The target is the GntR regulatory protein (HTH) from Caldicellulosiruptor.

Target sequence: MLKLVISQMSNQPIYEQIKNQIKKQIIEGSLKAGDGLPSIRVLAKELNVSVITTKRAYEELEKEGFIVTVPARRTFVAGIDREKISTLGLQEIENDLKAIVQKAKILGVDLKKLLETIERLYKGEEGQR

Starting minibinder: SSESELEEKRKIMEEYKQDGLIKIQGLRQQIQNQPDPGVRKKLRKQKEELLEMLVEFYQEELEAV

Co-folded model of the target and the binder:
Amino acid sequence: MLKLVISQMSNQPIYEQIKNQIKKQIIEGSLKAGDGLPSIRVLAKELNVSVITTKRAYEELEKEGFIVTVPARRTFVAGIDREKISTLGLQEIENDLKAIVQKAKILGVDLKKLLETIERLYKGEEGQR
Amino acid sequence: SSESELEEKRKIMEEYKQDGLIKIQGLRQQIQNQPDPGVRKKLRKQKEELLEMLVEFYQEELEAV
């Protein structure tokens, strides 16, 4: 079931919030290839946003290959193989790391300290049993 | 038929236009009634974004004619 939480107070445009949350659910696997999605009108009504907003979000998702629209305006999650999903996830991680590295350079944190910090967080975030 | 299909497309385009204008007007009223300047700024940003998308939609409609 598609679940979206939209905030007018976010710095992110509403159409981008919609797009990114749907994309996240596809990458996480809670939306699977072949799953039906609501129409842009139904989604706009449910989210209390303009239909143009949901139209833009769906157009961008389709351009990126995450969804497909078939005749009669039915929209489905596209079949994306596991390797492509893993690659997209790694790209997102890399983008976040670029921002962190830039901040570390500005603050004068050396590479060794940064690597130790990442290792500690990775091992602690696992919550191993 | 082609003529029935064109009339349906025209109705959909008008619906999206009216929906967009109603949402813009709602945002204008929210901004006017909002005392917090930080919240007003965010509402203005949302309004400007929607207006930009609506203008883009109208330009595409004009080019299709």

Nothing here has been tested at the bench: the structures and all the effects on binding are a model's predictions.

The first mutant is Q46H, in the binder's second helix. The starting design has no reliable placement on the target, so Q46 has no known partners. The mutant scores above the start and becomes the current lead. H46 hydrogen-bonds to the backbone of target Q8 and rests against target Q8 and I14. Histidine offers a polar group on a flat, rigid ring, which may help it anchor the binder where a target loop meets a helix.

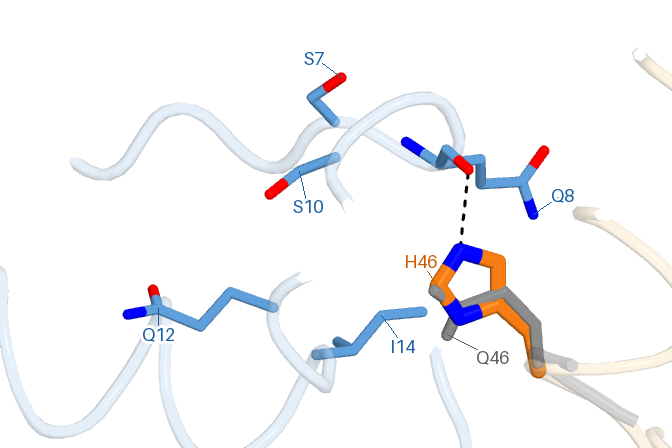
Q46H near target S7, Q8, S10, Q12 and I14, with the old side chain in gray, the new one in orange and target residues in blue. These views use one predicted model apiece and draw its polar contacts as dashes; a bond that most other predictions lack is treated as absent in the text.

Next comes Y16D+K45L. Y16, in the first helix, lies against target I40, V51, I52 and K55, while K45, in the second, hydrogen-bonds to the backbone of target N11. Predicted affinity is about the same, and the current lead stays. D16 forms a salt bridge with target R41 and still touches V51, but L45 only grazes N11. Binder E15 loses its own bridge to R41, and binder D19 its hydrogen bond to target S50. The new charge pair may simply offset these losses.

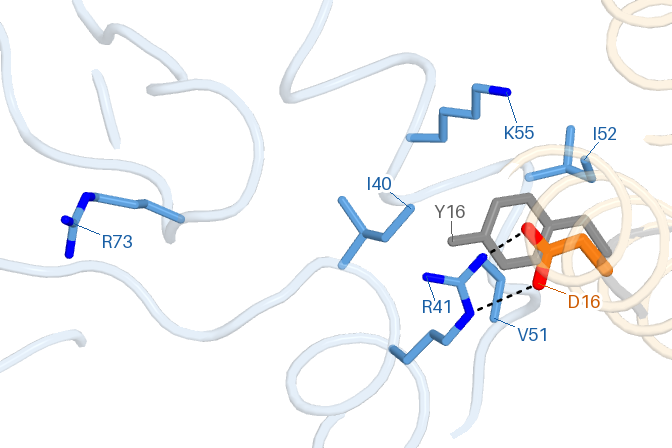
Y16D with target I40, R41, V51, I52, K55 and R73.

L50D puts an acid in the second helix, in place of a leucine that leans on target S50. It comes out far behind in the prediction and is dropped. The binder no longer has a dependable placement, so there are no new contacts to read. A likely reason is the cost of stripping water from a charged group in a spot that suits a greasy one.

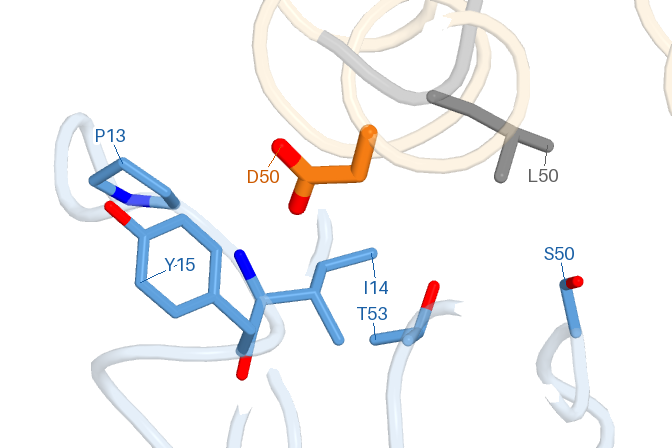
L50D overlaid on the earlier design's pose, with target P13, I14, Y15, S50 and T53.

D19I changes a first-helix aspartate that hydrogen-bonds to target S50 and to the backbone of target V51, and also nestles against V51. This mutant is predicted to bind far worse, and the model cannot settle on a complex. Target V51 begins a helix, where exposed backbone NH groups make good partners for a carboxylate. Isoleucine cannot accept hydrogen bonds, which probably explains the loss.

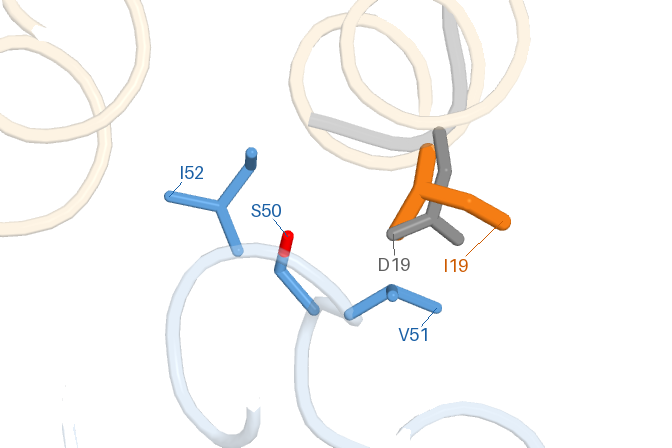
D19I superimposed on the earlier design's pose, beside target S50, V51 and I52.

In E49F, the residue replaced is a second-helix glutamate resting on target P13. The result scores far below the current lead, with no trustworthy binding position. Aromatic rings often stack well on proline, so that contact does not explain the outcome. Perhaps the rigid ring fits poorly where a flexible glutamate can touch the target and keep its charge in water.

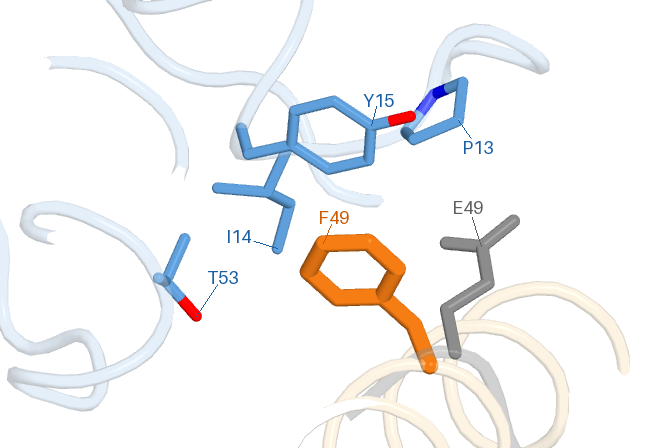
E49F laid over the earlier design's pose, with target P13, I14, Y15 and T53.

K23L swaps out a first-helix lysine that lies along the target loop at V49 and S50. Predicted affinity is far lower, and the binder's placement becomes uncertain. Leucine is shorter, branched and wholly nonpolar, so it may be a poor match for a loop with exposed polar backbone.

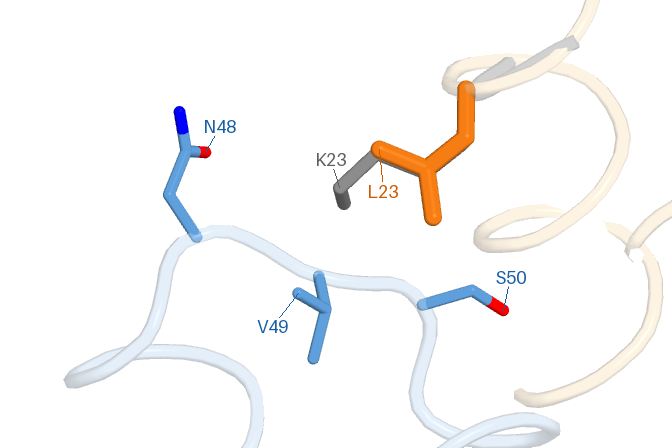
K23L placed on the earlier design's pose, next to target N48, V49 and S50.

K23H replaces the same lysine alongside target V49 and S50. This one comes out ahead in the prediction and takes over as the current lead. H23 keeps both contacts and adds a hydrogen bond to the backbone of V49, while binder D19 now sits snugly against S50. Taken together, lysine, leucine and histidine suggest that the position wants a side chain able to donate a hydrogen bond, with the ring holding its donor in the more useful place.

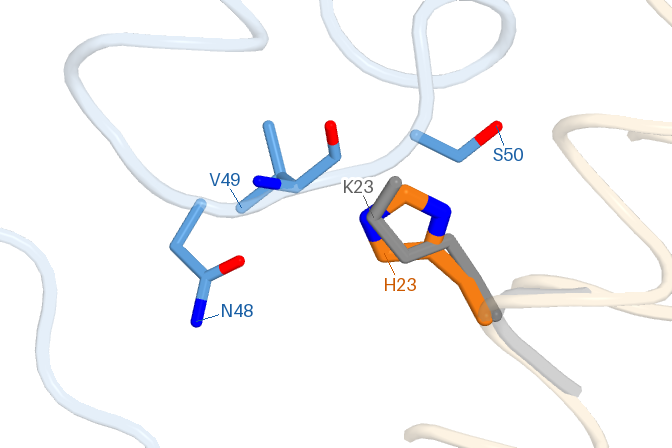
K23H beside target N48, V49 and S50.

Y16F+L27F makes two changes in the first helix. Y16 covers target I40, V51, I52 and K55, whereas L27 only brushes target Q8. The pair is predicted to bind better, and both mutations are carried forward. F16 keeps the tyrosine's partners and adds target R41, and F27 lightly touches Q8 and I14, though binder K42 loses a hydrogen bond to target N11. Removing the hydroxyl may let the ring settle into a largely hydrocarbon patch, but the gain cannot be assigned to either mutation alone.

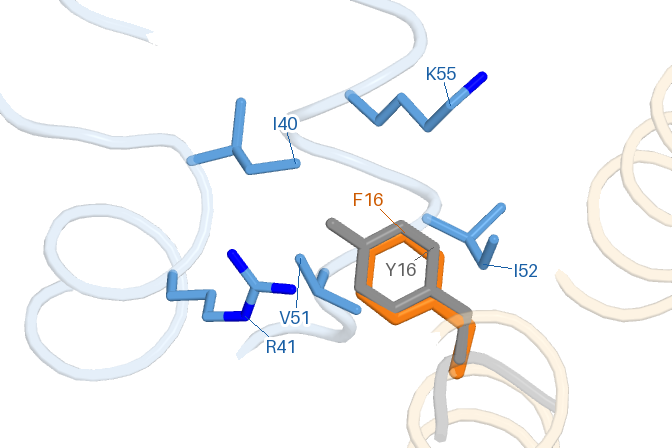
Y16F among target I40, R41, V51, I52 and K55.

M53E alters a second-helix methionine that fits against target Y15, T53 and R56. It scores below the current lead and is set aside. E53 hydrogen-bonds to T53, but it loses the methionine's close fit and makes no salt bridge with R56. The hydrogen bond seems a poor trade for a flexible, nonpolar side chain that can mold itself to this surface.

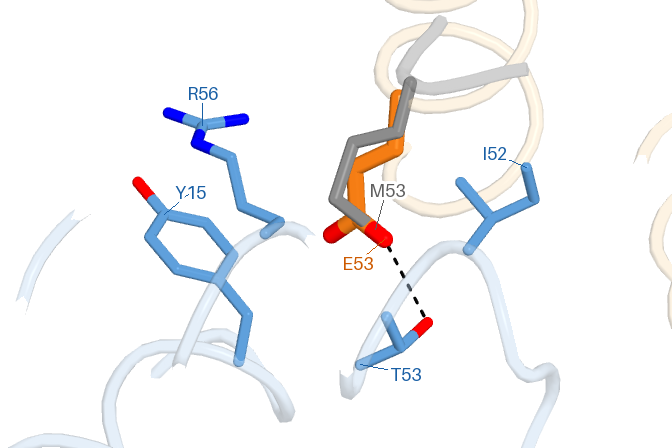
M53E with target Y15, I52, T53 and R56.

The next mutant is I12T+F57Y. I12, in the first helix, makes glancing contact with target R41 and R73, and F57, in the second, lies on target I52 and K55. Predicted affinity is higher, making this the current lead. T12 still skims R41, and Y57 has the same partners as the phenylalanine. The contacts do not explain the gain. Both mutations add a hydroxyl, which might suit partly exposed positions, but their effects cannot be separated.

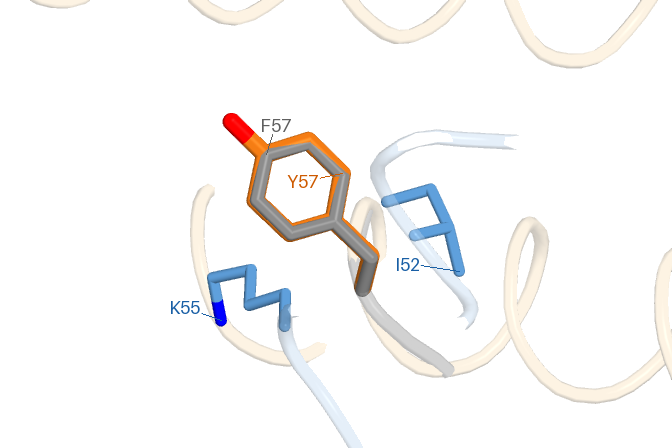
F57Y against target I52 and K55.

R10L+M53E combines a change at first-helix R10, which has no lasting contact with the target, with replacement of the methionine that meets target Y15, T53 and R56. The combination comes out behind in the prediction, and neither mutation is kept. L10 makes no consistent contact either, and E53 again holds only a hydrogen bond to T53. Since M53E scored lower by itself earlier, it is the likelier cause.

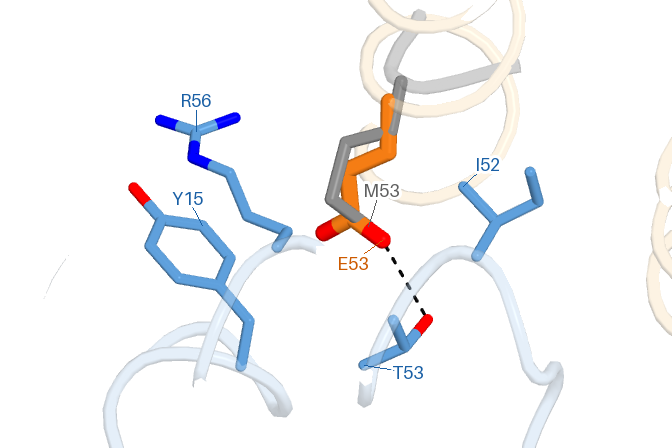
M53E in the double mutant, near target Y15, I52, T53 and R56.

G20A adds a methyl group to a first-helix glycine that just reaches target S50. The prediction is essentially unchanged, so the glycine stays. A20 lightly touches target S50 and I52, while binder D19 loses its close fit with S50 and binder L50 its contact with I52. Alanine usually stabilizes a helix, but here it may nudge its neighbors away from the target enough to cancel any benefit.

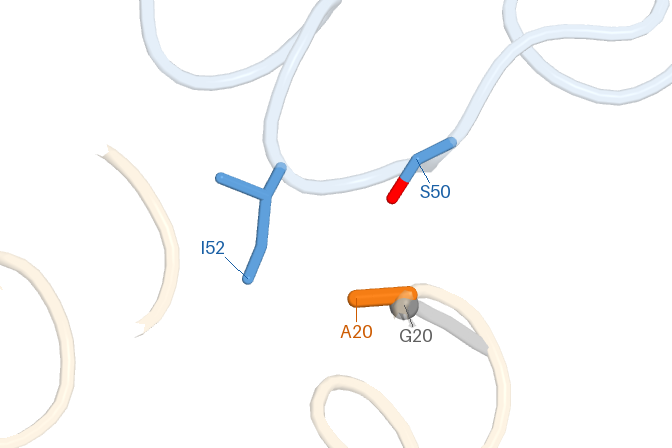
G20A next to target S50 and I52.

F16E puts a charge in place of the ring that spans target I40, R41, V51, I52 and K55. The mutant is predicted to bind worse and is not adopted. E16 forms salt bridges with R41 and K55, binder M53 reaches target I52, and binder Y57 hydrogen-bonds to target E59. However, the ring's nonpolar contacts go, as do the binder's E15 bridge to R41, D19 fit against S50 and L50 contact with I52. As with D16, an acid here appears to take R41 away from E15. That earlier mutant held level, but it was compared with tyrosine and also carried K45L. Neither acid brings a predicted gain.

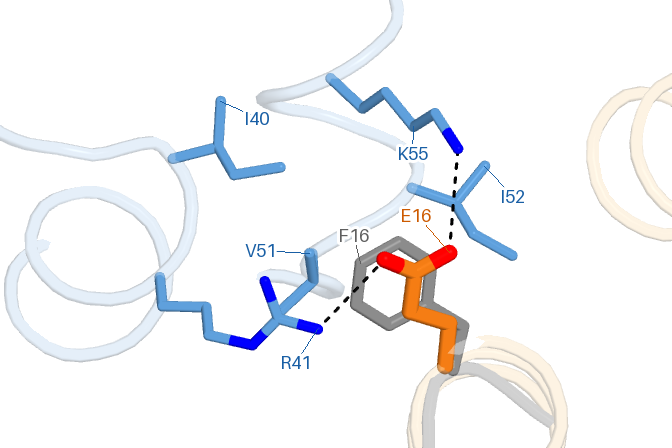
F16E among target I40, R41, V51, I52 and K55.

F16Y+L50I restores the hydroxyl to the ring covering that same patch and reshapes the leucine that touches target S50 and I52. It scores about level with the current lead, which remains in place. Y16 contacts only target V51 and K55, I50 keeps only S50, and binder D19 loses its hydrogen bond and close fit with S50. In exchange, binder F27 settles against target Q8 and binder M53 against target I52, which may compensate. At least in this pairing, position 50 tolerates another hydrophobic side chain.

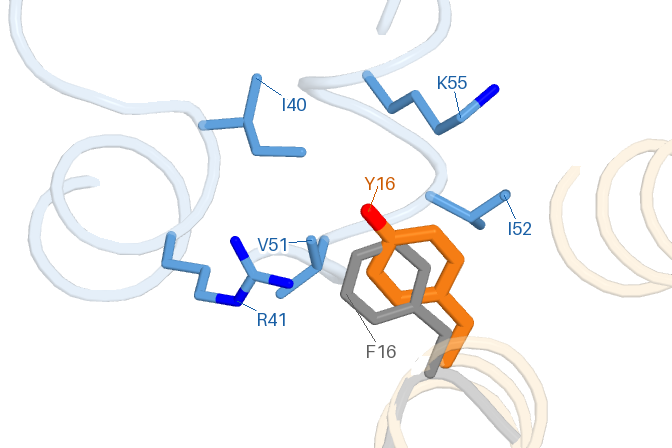
F16Y with target I40, R41, V51, I52 and K55.

H46A+L50N changes two second-helix residues. In the current lead, H46 hydrogen-bonds to the backbone of target Q8 and S10 and rests on Q8 and I14, while L50 contacts target S50 and I52. Predicted affinity is far lower, and the model finds no convincing way to seat the binder. Either mutation could be responsible. Alanine removes the ring and its hydrogen bonds, and asparagine, like aspartate before it, puts a polar group where a hydrophobic one seems to be needed.

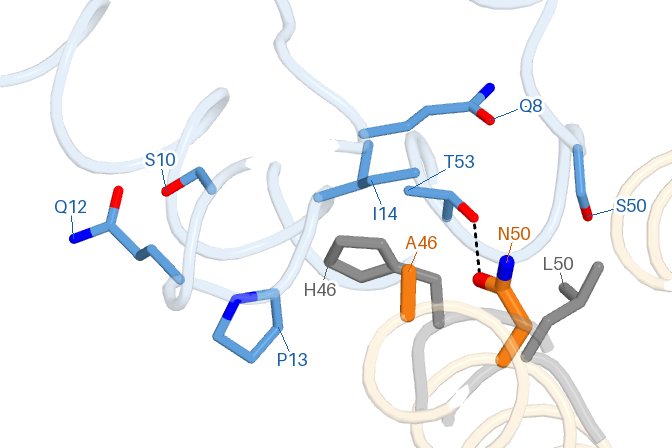
H46A+L50N overlaid on the earlier design's pose, with target Q8, S10, Q12, P13, I14, S50 and T53.

M53E is then tried alone on the current lead, where the methionine still sits against target Y15, T53 and R56. It scores below the lead and is discarded. Once more, the glutamate offers only a hydrogen bond to T53. The result suggests that losing the methionine is enough to explain the earlier R10L+M53E outcome.

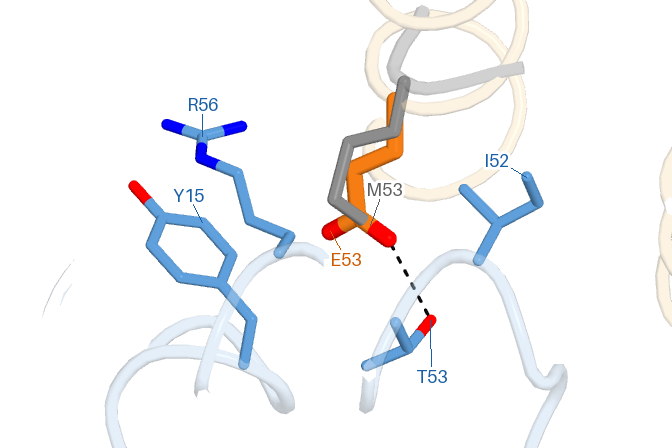
M53E beside target Y15, I52, T53 and R56.

The best design overall carries I12T+Y16F+K23H+L27F+Q46H+F57Y. It is predicted to bind far better than the start, and its interface is modelled with confidence.

Final sequence: SSESELEEKRKTMEEFKQDGLIHIQGFRQQIQNQPDPGVRKKLRKHKEELLEMLVEYYQEELEAV

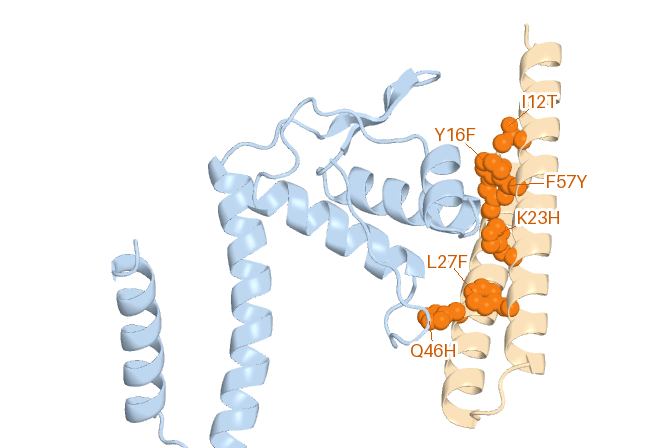
The whole final complex, with the target in pale blue, the binder in pale orange and side chains that differ from the start as orange spheres.

For this target, the predictions favor a nonpolar center bordered by hydrogen bonds to exposed backbone. The center calls for an aromatic ring at binder position 16 over target I40, V51 and I52, a hydrophobic side chain at 50 against target S50 and I52, and methionine at 53 against target Y15, T53 and R56. Binder L54 and Y57 extend the cover over target I52.

Around that center, the favored binder residues are D19 at target S50 and V51, H23 at the backbone of target V49, and H46 at the backbone of target Q8 and S10. Binder E49 is best left on target P13. The modelled interface also has binder V39, K42, L43 and K45 along the target's Q8 to N11 loop, and salt bridges from binder E15 and E56 to target R41 and R56, though none of these positions was changed on its own.

The predictions argue against acids at binder positions 16, 50 and 53, even where they gain a salt bridge or hydrogen bond. They also argue against purely aliphatic side chains at 19 and 23, and against phenylalanine at 49.